# Tuning a nanobody against a beta-lactamase

Target, a beta-lactamase from an unclassified Sulfurovum: MKAHTMLLTALTFISLEANQQIPIEYIYSYAQAGNPDAQYDLANLLRNGEVVEQDMRLSFNLYHKSANKNNANASFEVANAFRYGLGVKVNHAWARHWYSKASKMGHKEAQLILAKDYNPQLEQLAMNN

Starting nanobody: QVQLQESGGGLVQAGDSLRLSCAASGRYISLNAMGWFRQAPGKEREFVAASDDGTKYADSVKGRFTISRNNAKNTVYLQMNSLKPEDTAVYYCVADGLSGFGYSEEPEDYAYWGQGTQVTVSS

Predicted starting complex, target first:
């Protein structure tokens, strides 16, 4: 769980407890307008199911929309979704593709996962033996 | 939950136009891919058009059909021009494509389906 997402959810919930609809409508409005950070945040909420009813399929779709607008964290979550089957069928080729995209945008965990779990150098070495 | 309700079908002659509408319920439905499939008698369901961040059309309808959305009303439209007898089918509104690319041509990738509206094009 990303610390940023949990912290935002907790702070938003606490500061807006008396008016719970404002944070959802704010995030929803910006996500509907195409804001990639809002799409990423709403996808986190839908995956977690704490503030809104969980919807893994919509969560994946929103991560994917955000990732297509170059949100690095969303690209990482799309890769995880394909790797582990989160709202979408497992597909390791697409997982590698999206980890690579996140990595090129500077996402450090994606860089580590590519080196460890999707390492082309290990495949090349195996081919040369 | 999501419910989809189509309207606008009917009987027309070749060359005519029709406009289908699909009203959707669901707070976040405007964030889903939405689209249209059709099923002619004795045939498999086939992709017609989808709208998400962009639009996609089946080759058989490109240039004749136009999909559009009104997100404020949670409604998707299919404008069908230059209709042919081959366009005769039940038309289904769909939502929630899971292609990983924003929309899908596979019927299995859509979680929500309307009940369908009949379009009949006579020669």
């Amino acid at each position: 769980m990303k610390a940023h997402t949990m912290l935002l959810t907790a702070l938003t919930f606490i500061s807006l407890e008396a008016n719970q609809q404002i944070p959802i409508e704010y995030i929803y409005s910006y996500a509907q307008a195409g804001n990639p950070d809002a799409q990423y945040d709403l996808a986190n909420l839908l995956r977690n199911g704490e503030v809104v009813e969980q919807d893994m399929r919509l969560s994946f779709n929103l991560y994917h929309k955000s990732a297509n607008k170059n949100n690095a964290n969303a690209s990482f979550e799309v890769a995880n979704a394909f790797r582990y089957g989160l709202g979408v069928k497992v597909n390791h080729a697409w997982a590698r593709h999206w980890y690579s995209k996140a990595s090129k945008m500077g996402h450090k965990e994606a860089q580590l996962i590519l080196a460890k779990d999707y390492n082309p150098q290990l495949e090349q070495l195996a081919m040369n033996n | 939950q999501v419910q989809l309700q189509e309207s606008g079908g009917g009987l027309v002659q070749a060359g005519d136009s029709l406009r289908l509408s699909c009203a959707a319920s669901g707070r976040y439905i405007s964030l889903n891919a939405m689209g249209w499939f059709r099923q002619a008698p004795g045939k498999e369901r086939e992709f017609v058009a989808a709208s998400d961040d962009g639009t996609k059309y089946a080759d058989s309808v490109k240039g004749r059909f136009t999909i559009s959305r009104n997100n404020a009303k949670n409604t998707v439209y299919l404008q069908m021009n230059s209709l042919k007898p081959e366009d005769t089918a039940v038309y289904y509104c769909v939502a929630d494509g899971l292609s990983g690319f924003g929309y899908s041509e596979e019927p299995e990738d859509y979680a929500y389906w309307g009940q369908g509206t009949q379009v009949t094009v006579s020669s």

The site is largely helical. The nanobody's CDR1 sits against target Y28, Q32, L58 and L62, CDR2 forms salt bridges with target K65, and CDR3 reaches target R57, H64 and W94.

Every structure here, and every gain or loss, is computed rather than measured. Each candidate is made from the reference, the best design so far. Numbering is sequential along each chain, with no antibody scheme, and residues belong to the nanobody unless marked as the target's.

## 1. Y28E and S30D

Y28 rests against target Y28, L46 and L58, while S30 hydrogen-bonds to target Y28 and Q32. Should Y28E and S30D go into affinity maturation?

No; they are predicted to undermine binding. No reliable pose emerges, but a plausible cause is the cost of burying carboxylates against a largely nonpolar patch.

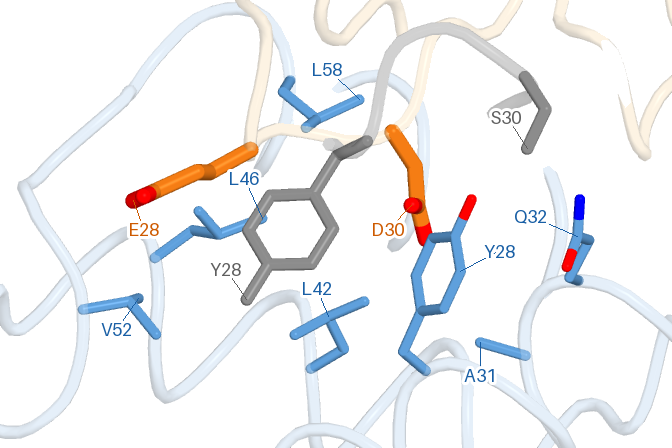
Y28E and S30D overlaid near target Y28, Q32, L46 and L58, with old side chains gray, new ones orange and target residues blue. Here and below, any dashes link polar atoms that lie close in one sampled model; some don't hold up in repeat predictions, and the text doesn't count them.

## 2. Y28K, D53F, G100K and Y110M

Y28 lies on that same patch, D53 pairs with target K65, the G100 backbone hydrogen-bonds to target H64, and Y110 grazes target R57. In which direction do Y28K, D53F, G100K and Y110M push binding?

Downward, by prediction. The pose is uncertain; removing a salt bridge may contribute, but no mutation can be singled out.

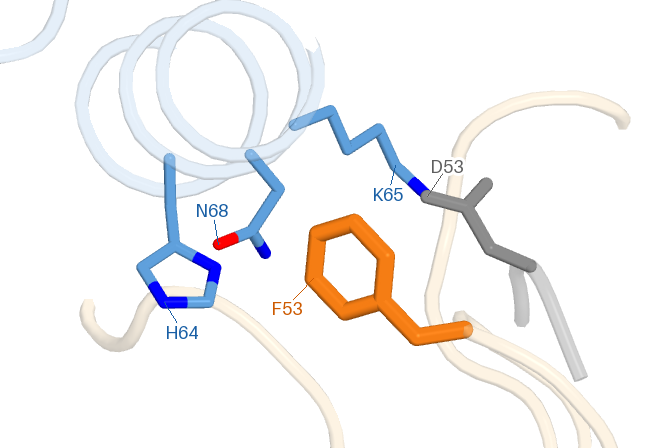
D53F overlaid near target H64, K65 and N68.

## 3. L31F

L31 nestles against target Y28, Q32 and L62. Does binding drop with L31F?

Yes, predicted binding drops, and the starting design remains the reference. The candidate has no dependable pose. Perhaps the larger ring does not fit with the loop as it stands.

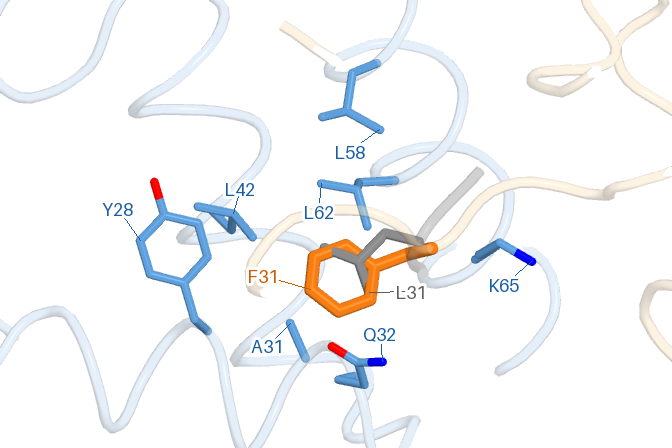
L31F among target Y28, Q32, L42, L58 and L62.

## 4. N32I, S99L, F101V and Y103E

N32 brushes target L58 and N61, F101 leans on target H64 and W94, and S99 and Y103 make no lasting contact. Should N32I, S99L, F101V and Y103E go forward?

Yes; they are expected to boost binding, and this becomes the reference. The L99 backbone hydrogen-bonds to target H64, L98 gains packing on target F60, and A111 meets target R57. I32 only grazes target L58, as E103 does target W94; V101 has no steady partner, and Y28 leaves target L46. CDR3 may settle better overall, though the credit cannot be divided.

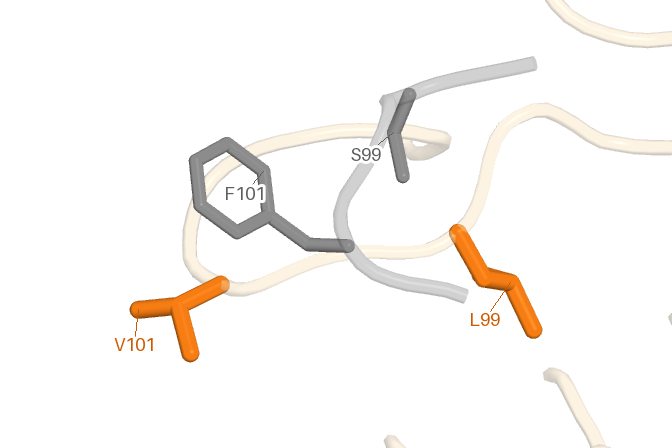
F101V and S99L in an overlay, with no target residue near enough to draw.

## 5. E105R

E105, in CDR3, has no steady contact with the target. Which way does E105R move binding?

Upward in the model, so it joins the reference. R105 has no steady contact either, yet the backbones of L31 and L99 gain hydrogen bonds to target K65 and N61 respectively, while D96 loses its bond to target N61. The effect seems indirect, perhaps through charge or loop shape.

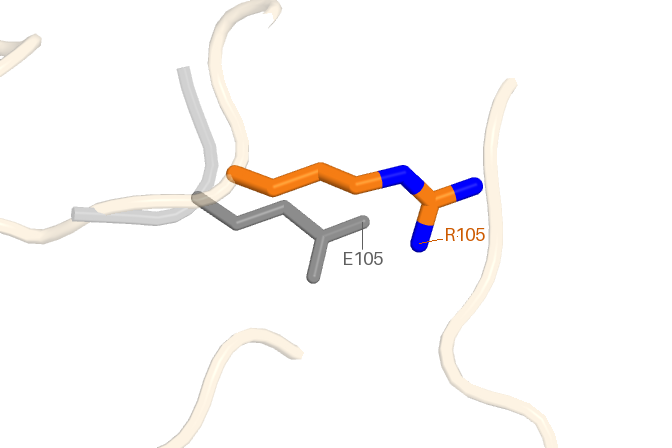
E105R, with no target residue near enough to draw.

## 6. S30G

S30 hydrogen-bonds to target Y28 and Q32 and packs against the latter. Judge S30G: does binding fall?

Yes, computed binding falls. G30 barely reaches either residue, suggesting that in this loop nothing compensates for the lost hydroxyl.

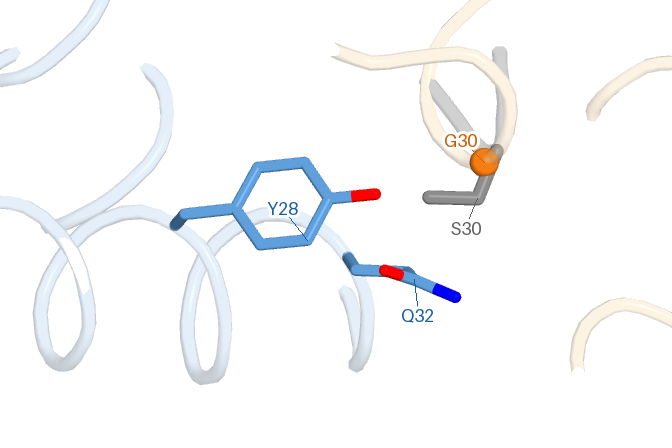
S30G beside target Y28 and Q32.

## 7. S30N and L98I

S30 bonds to target Y28 and Q32, and L98 lies against target R57, F60 and V88. Do S30N and L98I belong in the next round?

No; they are predicted to weaken binding. I98 keeps the same partners, while N30 touches target Q32 without serine's hydrogen bonds. D96 regains a bond to target N61, but G97 loses its own, and L31 and D53 lose contacts with target K65. Either mutation could be disturbing this polar network.

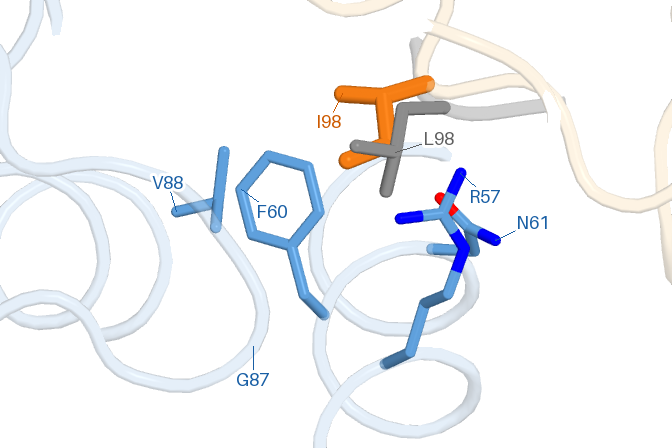
L98I near target R57, F60 and V88.

## 8. R27N and S30M

R27 skims target E53, and S30 bonds to target Y28 and Q32. Where do R27N and S30M send binding?

Sharply downward, by prediction, with no trustworthy pose. Methionine is bulkier than serine and lacks its hydroxyl, though losing arginine's charge may also matter.

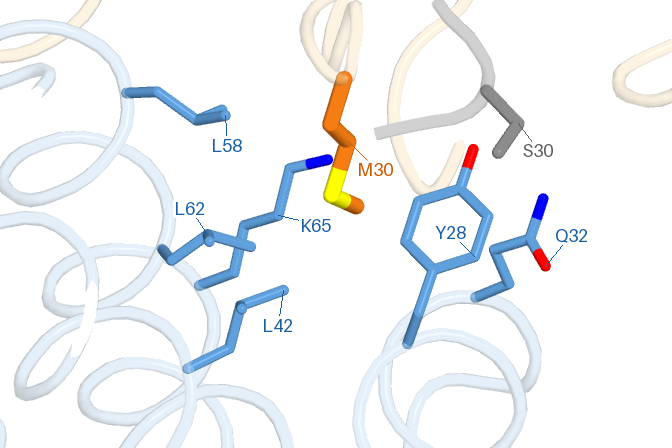
S30M overlaid near target Y28, Q32 and L62.

## 9. I32T and G97S

I32 lightly touches target L58, and the G97 backbone hydrogen-bonds to target N61. Does binding drop with I32T and G97S?

Yes, modelled binding drops steeply, and the placement is unresolved. Position 97 may need glycine's small size or backbone freedom, but its effect cannot be separated from that of I32T.

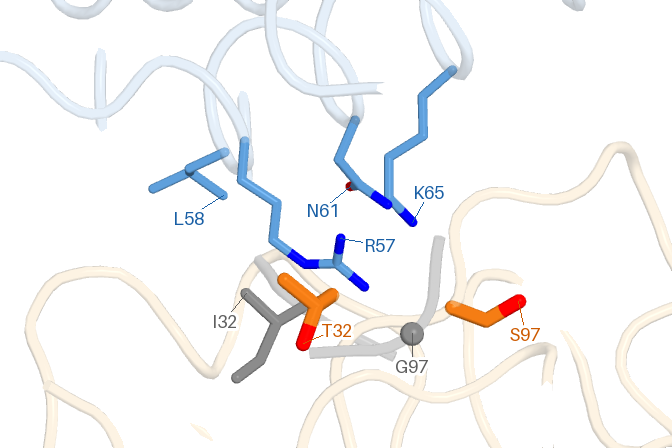
G97S and I32T near target R57, L58, N61 and K65.

## 10. S30G and L31F

S30 bonds to target Y28 and Q32. L31 contacts target Y28, A31 and Q32, and its backbone bonds to target K65. Should S30G and L31F go into maturation together?

Yes; predicted binding rises greatly, making this the reference. F31 keeps leucine's packing partners, extends to target L42, L58, L62 and K65, and bonds through its backbone to target N61. G30 takes over the backbone bond to target K65. R27 gains a salt bridge with target D55 and rests on target L58. Meanwhile Y28 trades target Y28 and L58 for target Q32, and D52 loses its salt bridge to target K65.

Each mutation fares worse alone, although L31F is tested on an earlier reference. Glycine probably lets the loop shift so that the ring can fill the hydrophobic pocket.

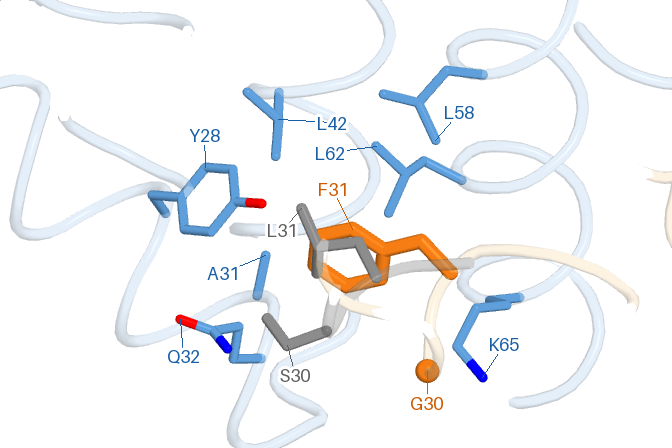
L31F and S30G among target Y28, A31, Q32, L42, L58, L62 and K65.

## 11. Y28I and G97R

Y28 now rests on target Q32, and the G97 backbone bonds to target N61. In which direction do Y28I and G97R push binding?

Far downward in the model, which finds no convincing pose. Arginine may crowd the interface and repel target R57, and losing the tyrosine ring could add to the cost.

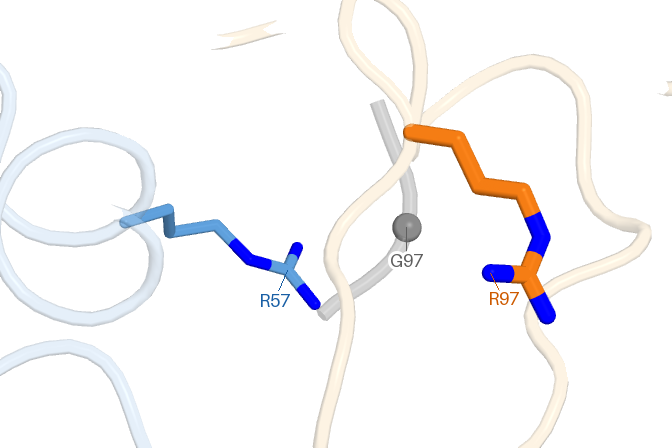
G97R beside target R57.

## 12. K56Y and L99G

K56, in CDR2, has no steady partner. L99 packs against target N61 and K65, with a backbone bond to the former. Judge K56Y with L99G: does binding decline?

Yes, the predicted decline is large. Y56 makes no lasting contact, and G99 merely grazes target H64. G30 and F31 lose their backbone bonds, and F31 leaves target K65. New contacts from D53 to target K65 and N68, and from D96 to target R57, do not compensate. L99 may brace both loops, though it is not tested alone.

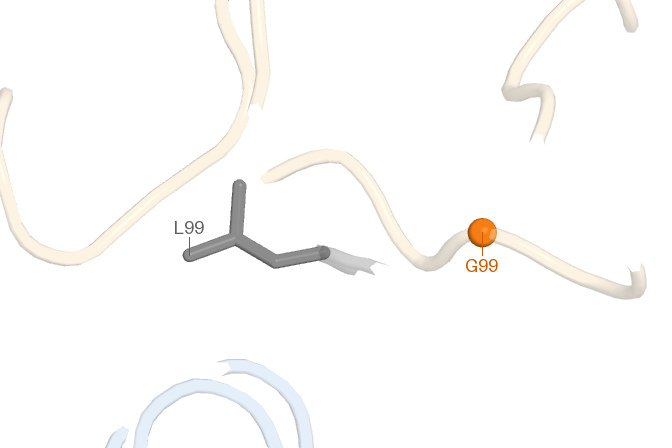
L99G in an overlay, with no target residue near enough to draw.

## 13. Y28F, I32V, M34L and E103F

Y28 contacts target Q32, I32 brushes target L58 and N61, and M34 and E103 have no steady contact. Should Y28F, I32V, M34L and E103F be carried forward?

No; they are expected to undermine binding severely. Without a reliable pose, the contacts do not explain why.

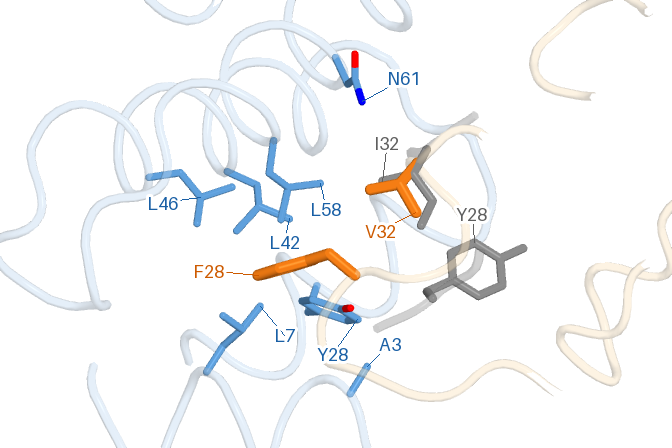
Y28F and I32V overlaid near target Y28, L46, L58 and N61.

## 14. L98I

L98 sits against target R57 and V88. Which way does L98I alone move binding?

Downward, by prediction. I98 keeps both partners and adds target F60, so the contacts do not account for the loss. Branching closer to the backbone may strain the loop.

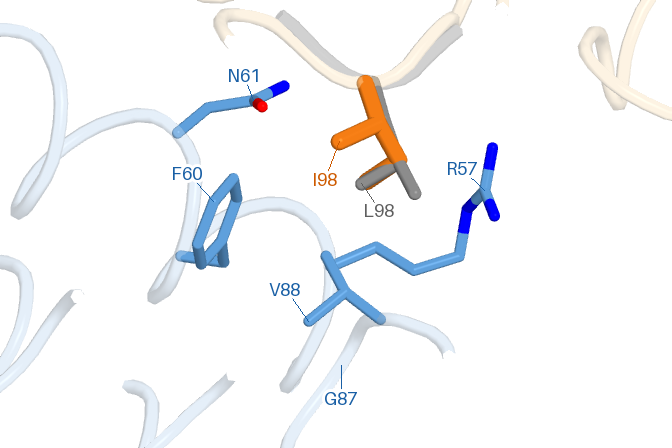
L98I beside target R57, F60, N61 and V88.

## 15. I32F and D109S

I32 skims target L58 and N61, and D109 has a backbone hydrogen bond with target R57. Does binding drop with I32F and D109S?

Yes, computed binding drops sharply, and no clear pose remains. The ring may be too large here, or the negative charge may be missed near target R57.

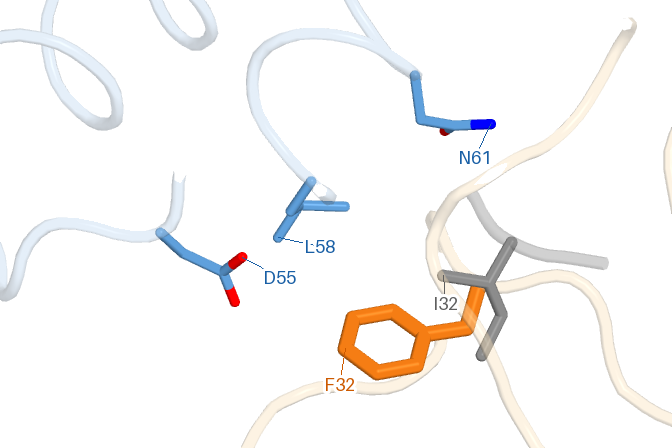
I32F near target D55, L58 and N61.

## What the target wants

Candidate 10 is the overall best, predicted to bind far better than the start. It carries S30G, L31F, N32I, S99L, F101V, Y103E and E105R.

Final nanobody: QVQLQESGGGLVQAGDSLRLSCAASGRYIGFIAMGWFRQAPGKEREFVAASDDGTKYADSVKGRFTISRNNAKNTVYLQMNSLKPEDTAVYYCVADGLLGVGESREPEDYAYWGQGTQVTVSS

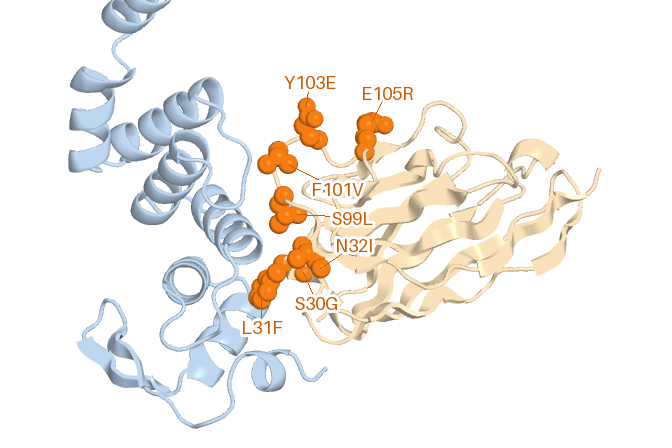
The final complex, with the target pale blue, the nanobody pale orange and side chains that differ from the start as orange spheres.

In CDR1, the predictions favor an aromatic F31 in the pocket lined by target Y28, A31, L42, L58 and L62, together with glycine at position 30. Alongside them, positively charged R27 pairs with target D55, and Y28 lies on target Q32.

In CDR3, they favor aliphatic side chains: L98 against target R57 and V88, L99 against target N61 and K65, and V101, which in the final model reaches target F60 and F82. Backbone hydrogen bonds tie D96 and D109 to target R57, G30 to target K65, and F31, G97 and L99 to target N61, so loop shape probably matters as well as side-chain chemistry. R105 is favored without direct contact.

The predictions argue against isoleucine at 98 and against separating G30 from F31. Less certainly, since these mutations come in combinations, they also disfavor acidic residues at 28 and 30, a bulky ring at 32, any side chain at 97, glycine at 99 and serine at 109.